A tyrosine at the end of a helix marks this site on a PqqD family protein from Clostridium, with hydrophobic side chains beside it and acidic ones nearby. The binder is a nanobody of 113 residues. Every structure and outcome here is a computational prediction, not an experimental measurement.

Target sequence, possibly one domain of the protein: MNEVNVFYITGKKNLIFRKEGECFISFDPLALEFVKINLIGSEILYLISKKYEFSDILQYFVDKYNVDKKTIYGDLVEFLKRYTCLGIIYELLVYLKFPIGVLTDDVQFQK

Starting nanobody: QVQLVESGGGLVQPGRSLRLSCAASGYDFDIPGMAWYRQAPGKQRELVASIGFAGSTKYADSVKGRFTISRDNGKNTVYLQMNSLKPEDTAVYYCNVRGSDYWGQGTQVTVSS

The predicted pose of the binder on its target:
Amino acid sequence: MNEVNVFYITGKKNLIFRKEGECFISFDPLALEFVKINLIGSEILYLISKKYEFSDILQYFVDKYNVDKKTIYGDLVEFLKRYTCLGIIYELLVYLKFPIGVLTDDVQFQK
Amino acid sequence: QVQLVESGGGLVQPGRSLRLSCAASGYDFDIPGMAWYRQAPGKQRELVASIGFAGSTKYADSVKGRFTISRDNGKNTVYLQMNSLKPEDTAVYYCNVRGSDYWGQGTQVTVSS
Repeated sequence: MNEVNVFYITGKKNLIFRKEGECFISFDPLALEFVKINLIGSEILYLISKKYEFSDILQYFVDKYNVDKKTIYGDLVEFLKRYTCLGIIYELLVYLKFPIGVLTDDVQFQK
Repeated sequence: QVQLVESGGGLVQPGRSLRLSCAASGYDFDIPGMAWYRQAPGKQRELVASIGFAGSTKYADSVKGRFTISRDNGKNTVYLQMNSLKPEDTAVYYCNVRGSDYWGQGTQVTVSS
């Protein structure tokens, strides 16, 4: 991850993430503003950009930090629920077998 | 091998402030979710504050509004800012990697006239 300076996620809109010091910057096309994403959150999004399934991402962080799966699961879910562009990448997350019901409980994500 | 070293404890008068630090080694760039616990004499260890690896925080009710947990991006360090200290805050404070057996040795905080 530390050699990655830019990556992309294709969803309903294309999202671009550029490294700026100790974070990544992305344009939020819904809020029309730039947002900062810390390195761990950016690593989650990077693995999504590489099409890793949720269970593989979960195991990646379990192994990286030597932390139990339940704790990593909670941290991943909490990050994704707070991510403002979750709706833009919703279909990709379904394809990658993310726990969509836990991430969203709003009718606007249920089609 | 992960090691956690707490610092910043001491003896202070009620109403004063202390800032605790927990330096983590054994992680390359980022640290995972972290927590501060405390244990007073004759009591069980209790959670004081936690911070998730994406930045979300939680606090025990007894410290809300007085204590702030934070982490420094680019350093493997988490902090506990303790304001408006009370005698009831007297304890050994430990940092912990959430969801693991990694603990520091603790730092004593004593709030006394």

Numbering runs sequentially along each chain rather than by an antibody scheme. At the start, the binder's Tyr27, Pro32 and Phe53 gather around that tyrosine, the target's Tyr65, while CDR3 meets the target's Asn66, Asp68, Thr71 and Asp75. Each mutant carries one swap in the binder, and its computed result is compared with that of the parent sequence, the best design up to that point.

## Gly55Asp

Gly55, in CDR2, only grazes the target's Arg82. The Gly55Asp mutant ranks higher and becomes the parent sequence. The aspartate hydrogen-bonds to the target's Asn38, so the gain probably comes from giving that amide a polar partner, which glycine has no side chain to supply.

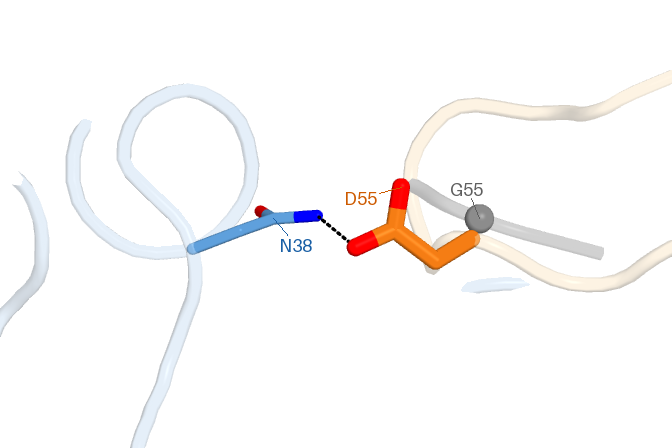
Gly55Asp beside the target's Asn38, with the old side chain gray, the new one orange and target residues blue. In every panel, a dashed line is a polar contact in that particular model; a bond that most other predictions lack is treated as absent in the text.

## Gly99Lys

In CDR3, Gly99 forms a backbone-to-backbone hydrogen bond with the target's Asp68. With Gly99Lys, the nanobody is far less likely to bind, by the model, and has no reliable placement. Lysine might seem suited to a nearby aspartate, but such a close backbone approach may leave no room for it.

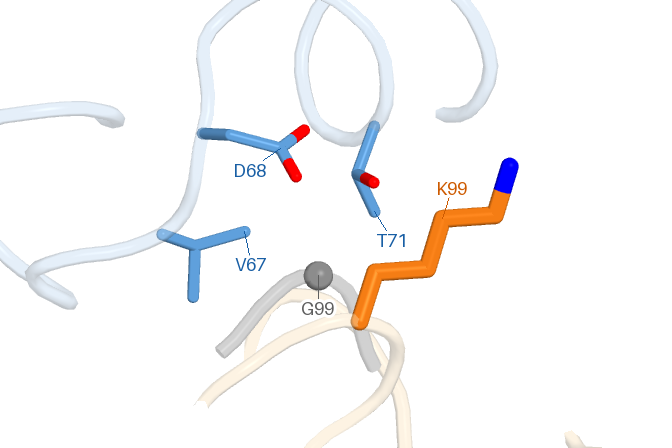
Gly99Lys laid onto the parent's pose, with the target's Val67, Asp68 and Thr71.

## Arg98Tyr

Arg98, also in CDR3, rests against the target's Thr71 and forms a salt bridge with Asp75. The calculation strongly disfavors Arg98Tyr. No trustworthy complex emerges, plausibly because a rigid, neutral ring replaces a flexible chain that delivers positive charge to Asp75.

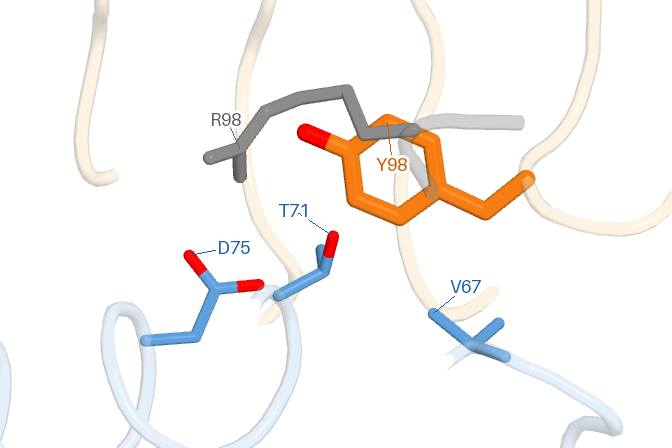
Arg98Tyr with the target's Val67, Thr71 and Asp75.

## Pro32Tyr

Pro32 of CDR1 lies against the target's Tyr65. Pro32Tyr is predicted to weaken binding greatly. The model cannot place this mutant with confidence; the larger ring may crowd Tyr65, or the loop may need proline's stiffness.

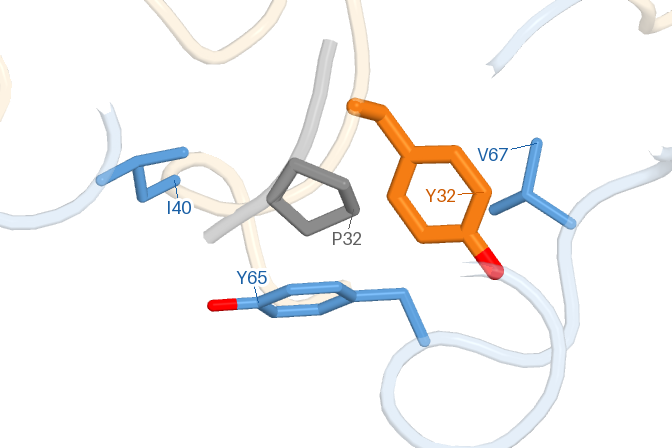
Pro32Tyr with the target's Ile40, Tyr65 and Val67.

## Ser56Val

Ser56, in CDR2, hydrogen-bonds to the target's Glu78. Ser56Val is predicted to boost binding and is carried forward alongside Asp55. Valine packs against Glu78 and Arg82, and the binder's Tyr27 regains a hydrogen bond to the backbone of Tyr65. Charged side chains have nonpolar stems, and covering them may be worth more than an exposed hydrogen bond.

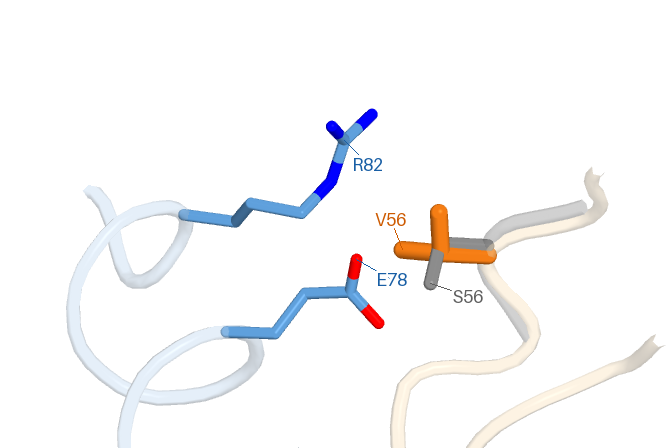
Ser56Val with the target's Glu78 and Arg82.

## Phe53Tyr

Phe53 of CDR2 sits in a pocket formed by the target's Ile40, Phe61, Tyr65, Ile72, Asp75 and Leu76, its backbone hydrogen-bonded to Asn38. The Phe53Tyr mutant ranks far lower. Its ring loses Phe61, Ile72 and Leu76, CDR1 contacts shift, and the binder's Asp55 lets go of Asn38. The largely hydrophobic pocket probably cannot accommodate the added hydroxyl.

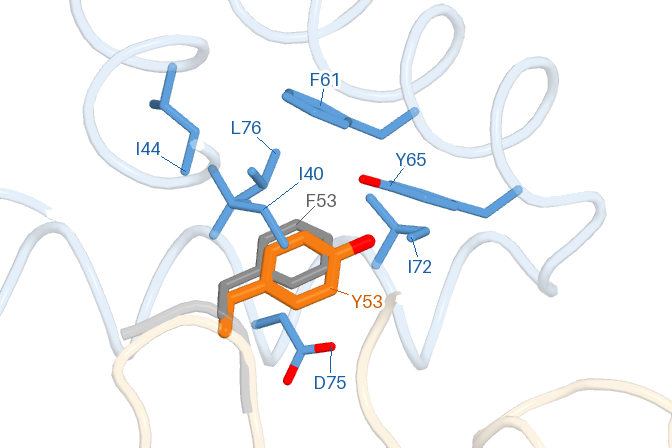
Phe53Tyr among the target's Ile40, Phe61, Tyr65, Ile72, Asp75 and Leu76.

## Gly99Asn

Gly99Asn puts a neutral, polar side chain on the residue whose backbone bonds to the target's Asp68. Predicted binding is greatly diminished. The placement is again uncertain, which suggests that lysine's charge and length are not the whole problem.

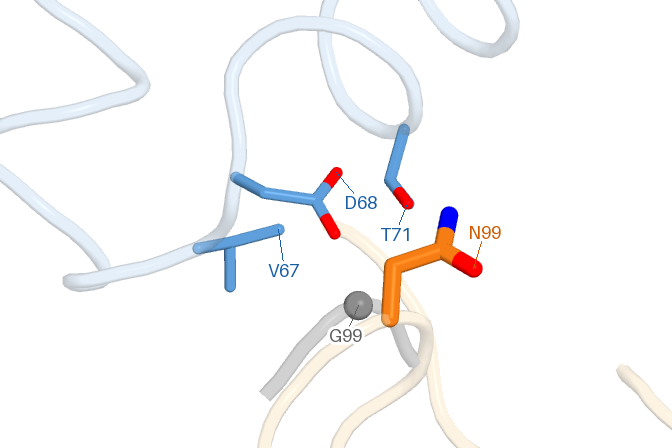
Gly99Asn laid onto the parent's pose, with the target's Val67, Asp68 and Thr71.

## Asp30Arg

In the parent sequence, Asp30 of CDR1 touches the target's Ile40, forms a salt bridge with Lys64 and hydrogen-bonds to Tyr65, though it lies near the like-charged Glu43. Asp30Arg is heavily disfavored by the calculation. Arginine contacts Leu39 and Ile40 but makes neither polar link, and the binder's Phe53 loses touch with Tyr65. Those losses seem to outweigh any relief from repulsion.

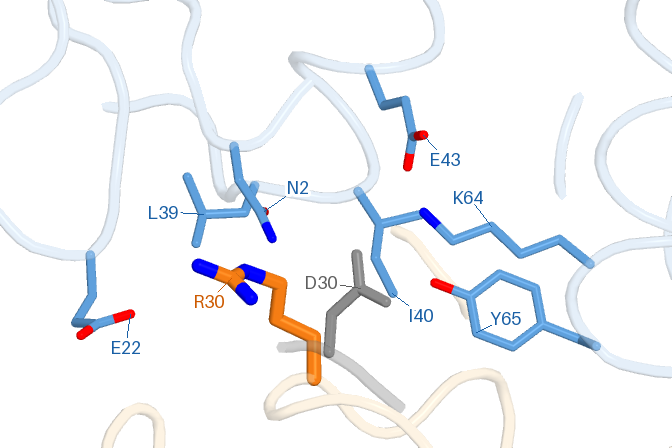
Asp30Arg with the target's Leu39, Ile40, Glu43, Lys64 and Tyr65.

## Gly52Phe

Gly52, in CDR2, makes only faint contact with the target's Asp75. By the model, the Gly52Phe mutant is much less likely to bind. It yields no dependable complex, perhaps because a bulky, nonpolar ring fits poorly against that carboxylate.

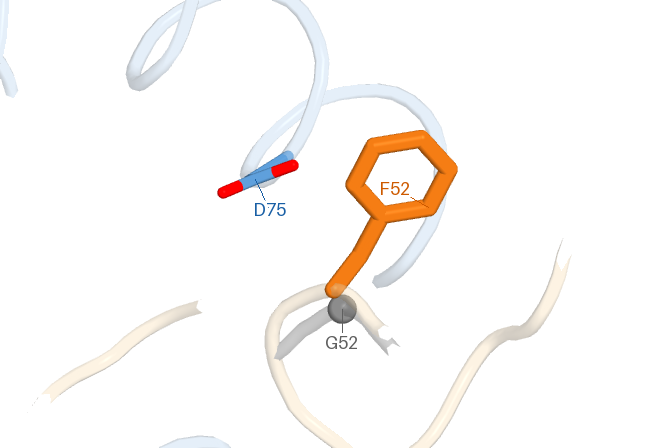
Gly52Phe with the target's Asp75.

## Gly99Ser

Gly99Ser adds only a small side chain at the backbone contact with the target's Asp68. The mutant ranks far below the parent sequence, and its position on the target is unresolved. If even serine is too much, the spot may be very tight, or the loop may need backbone angles that glycine adopts most easily.

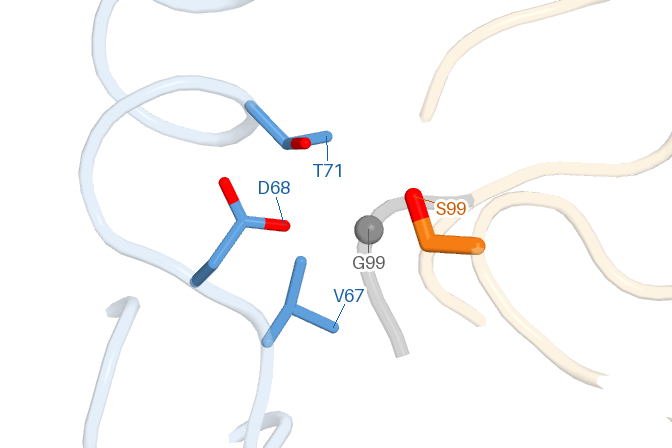
Gly99Ser with the target's Val67, Asp68 and Thr71.

## Ala54Asn

Ala54 of CDR2 leans on the target's Phe79. Ala54Asn is predicted to diminish binding sharply. Asparagine still touches Phe79, but the binder's Tyr27 loses its hydrogen bond to Tyr65 and Phe29 leaves the target's Asn2. A larger, polar group may nudge the whole nanobody, though the local contacts do not explain so large a drop.

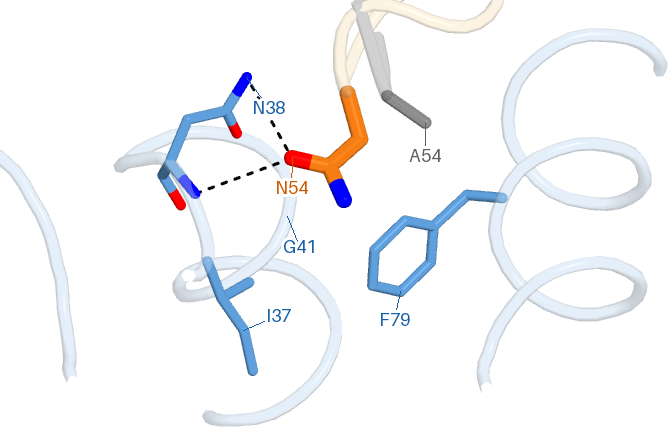
Ala54Asn with the target's Ile37, Asn38, Gly41 and Phe79.

## Phe53Val

Phe53Val puts a small, branched side chain in place of the ring in the target's hydrophobic pocket. The calculation disfavors it. Valine keeps Ile40, Asp75 and the backbone bond to Asn38, but misses Phe61, Tyr65, Ile72 and Leu76. It is probably too short to fill the space.

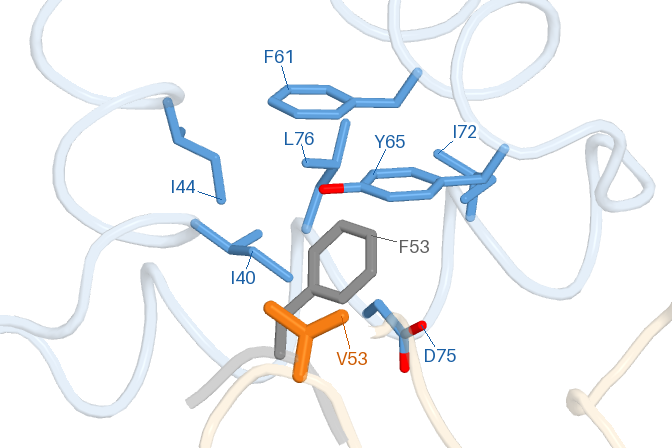
Phe53Val among the target's Ile40, Phe61, Tyr65, Ile72, Asp75 and Leu76.

## Ile31Glu

Ile31, in CDR1, just brushes the target's Ile40 and Tyr65. After Ile31Glu, the design is far less likely to bind, by the model, and no convincing arrangement is found. Such light contacts do not account for this; isoleucine may support the loop's shape in a way that a charged residue cannot.

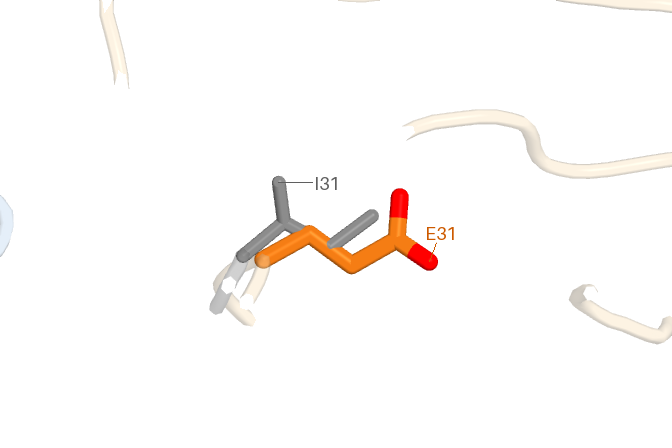
Ile31Glu, with no target residue close enough to be drawn.

## Phe53Met

Phe53Met replaces the pocket-filling ring with a flexible, hydrophobic chain. This mutant ranks lower than the parent sequence. Methionine reaches the target's Ile40, Phe61 and Asp75 and adds a backbone hydrogen bond to Asp75, yet loses Tyr65, Ile72 and Leu76. The pocket appears to reward phenylalanine's broad, flat shape as well as its hydrophobicity.

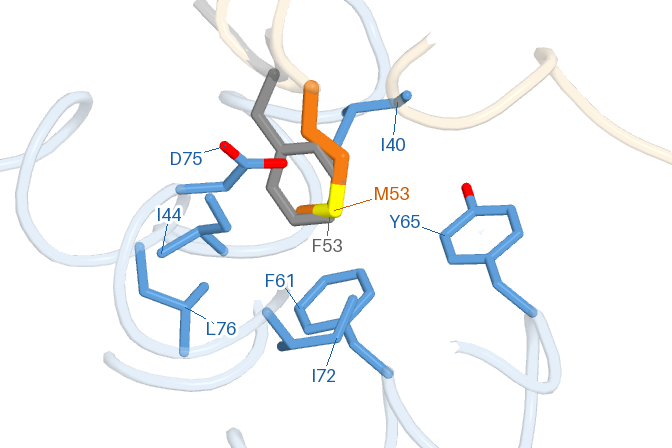
Phe53Met among the target's Ile40, Phe61, Tyr65, Ile72, Asp75 and Leu76.

## Arg98Leu

Arg98Leu sets a nonpolar residue where arginine touches the target's Thr71 and pairs with Asp75. Binding is predicted to weaken substantially. Leucine keeps the Thr71 contact but cannot form the salt bridge, the likely cause of the drop. Elsewhere, the binder's Phe29 and Val56 lose contact with Asn2 and Glu78, respectively.

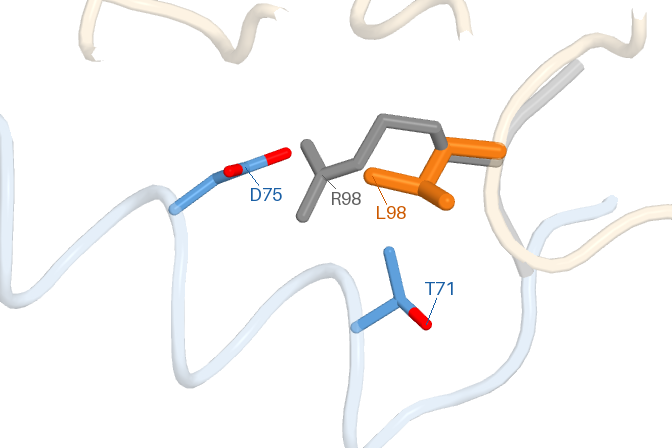
Arg98Leu with the target's Thr71 and Asp75.

## Gly52Asn

Gly52Asn places an amide where glycine scarcely meets the target's Asp75. The mutant is favored by the calculation and becomes the parent sequence, retaining Asp55 and Val56. Asparagine packs against Asp75, and new backbone hydrogen bonds join the binder's Phe53 to Asp75 and Asp30 to Tyr65. A modest polar side chain seems to fill a gap and settle the loops where phenylalanine could not.

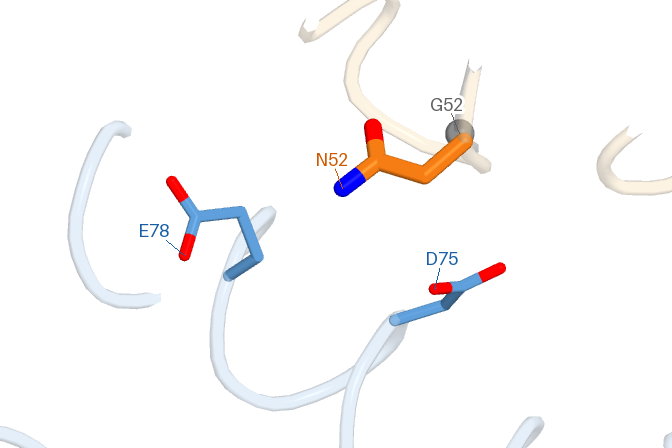
Gly52Asn with the target's Asp75 and Glu78.

## Arg98Thr

Arg98Thr brings a short, polar residue to arginine's place beside the target's Thr71 and Asp75. The design is less likely to bind, by the model. Threonine still touches Thr71, but the salt bridge disappears, along with the backbone bonds just gained by the binder's Asp30 and Phe53. As with tyrosine and leucine, the missing positive charge is the probable cost.

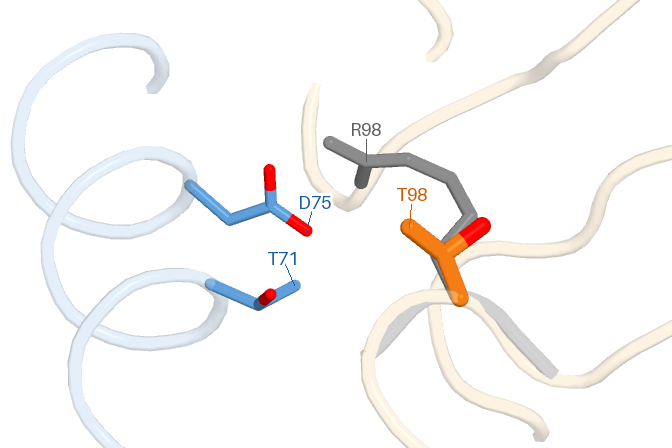
Arg98Thr with the target's Thr71 and Asp75.

## Gly99Glu

Gly99Glu introduces an acid at the residue that bonds, backbone to backbone, with the target's Asp68. It ranks far lower, with no credible bound structure. Repulsion from Asp68 could contribute, but positive and neutral swaps fare similarly, pointing to a need for glycine itself.

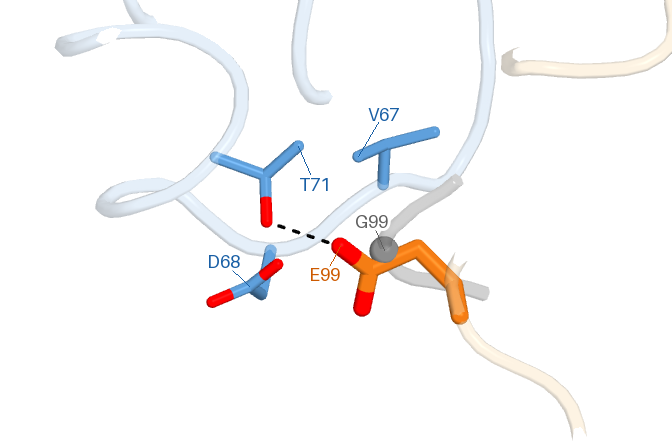
Gly99Glu with the target's Val67, Asp68 and Thr71.

## What this target wants

The best design combines Gly52Asn/Gly55Asp/Ser56Val, all in CDR2. It ranks far higher than the starting nanobody, and its interface is predicted with confidence.

Final sequence: QVQLVESGGGLVQPGRSLRLSCAASGYDFDIPGMAWYRQAPGKQRELVASINFADVTKYADSVKGRFTISRDNGKNTVYLQMNSLKPEDTAVYYCNVRGSDYWGQGTQVTVSS

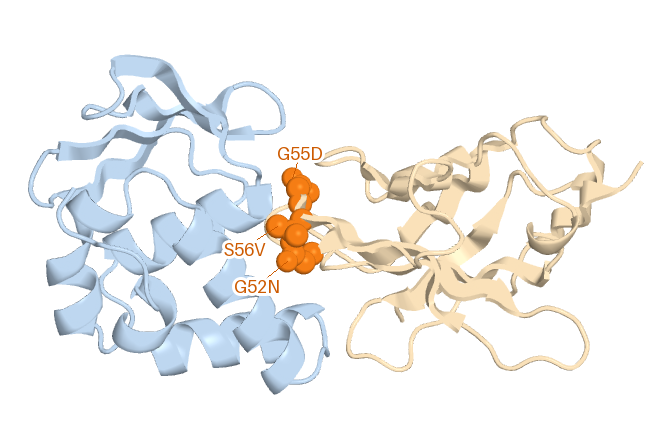
The final complex, with the target pale blue, the binder pale orange and the side chains changed by Gly52Asn/Gly55Asp/Ser56Val as orange spheres.

The predictions favor a binder anchored by phenylalanine at position 53, filling the pocket among the target's Ile40, Phe61, Tyr65, Ile72 and Leu76. They also favor arginine at 98 to pair with Asp75, and glycine at 99 for the backbone approach to Asp68. In CDR1, Asp30, Ile31 and Pro32 each outrank the one alternative tried. The binder's Tyr27 and Tyr102 hydrogen-bond to the target's Tyr65 and Asn66, respectively, but remain untested.

The computed gains come from modest side chains around the anchor: asparagine at 52 against the target's Asp75, aspartate at 55 for Asn38, and valine at 56 across Glu78 and Arg82, with alanine kept at 54 against Phe79. The predictions argue against bulky rings at 32 and 52, a hydroxyl or a poorer fit at 53, asparagine at 54, charge reversal at 30, an acid at 31, loss of the positive charge at 98 and every side chain tried at 99.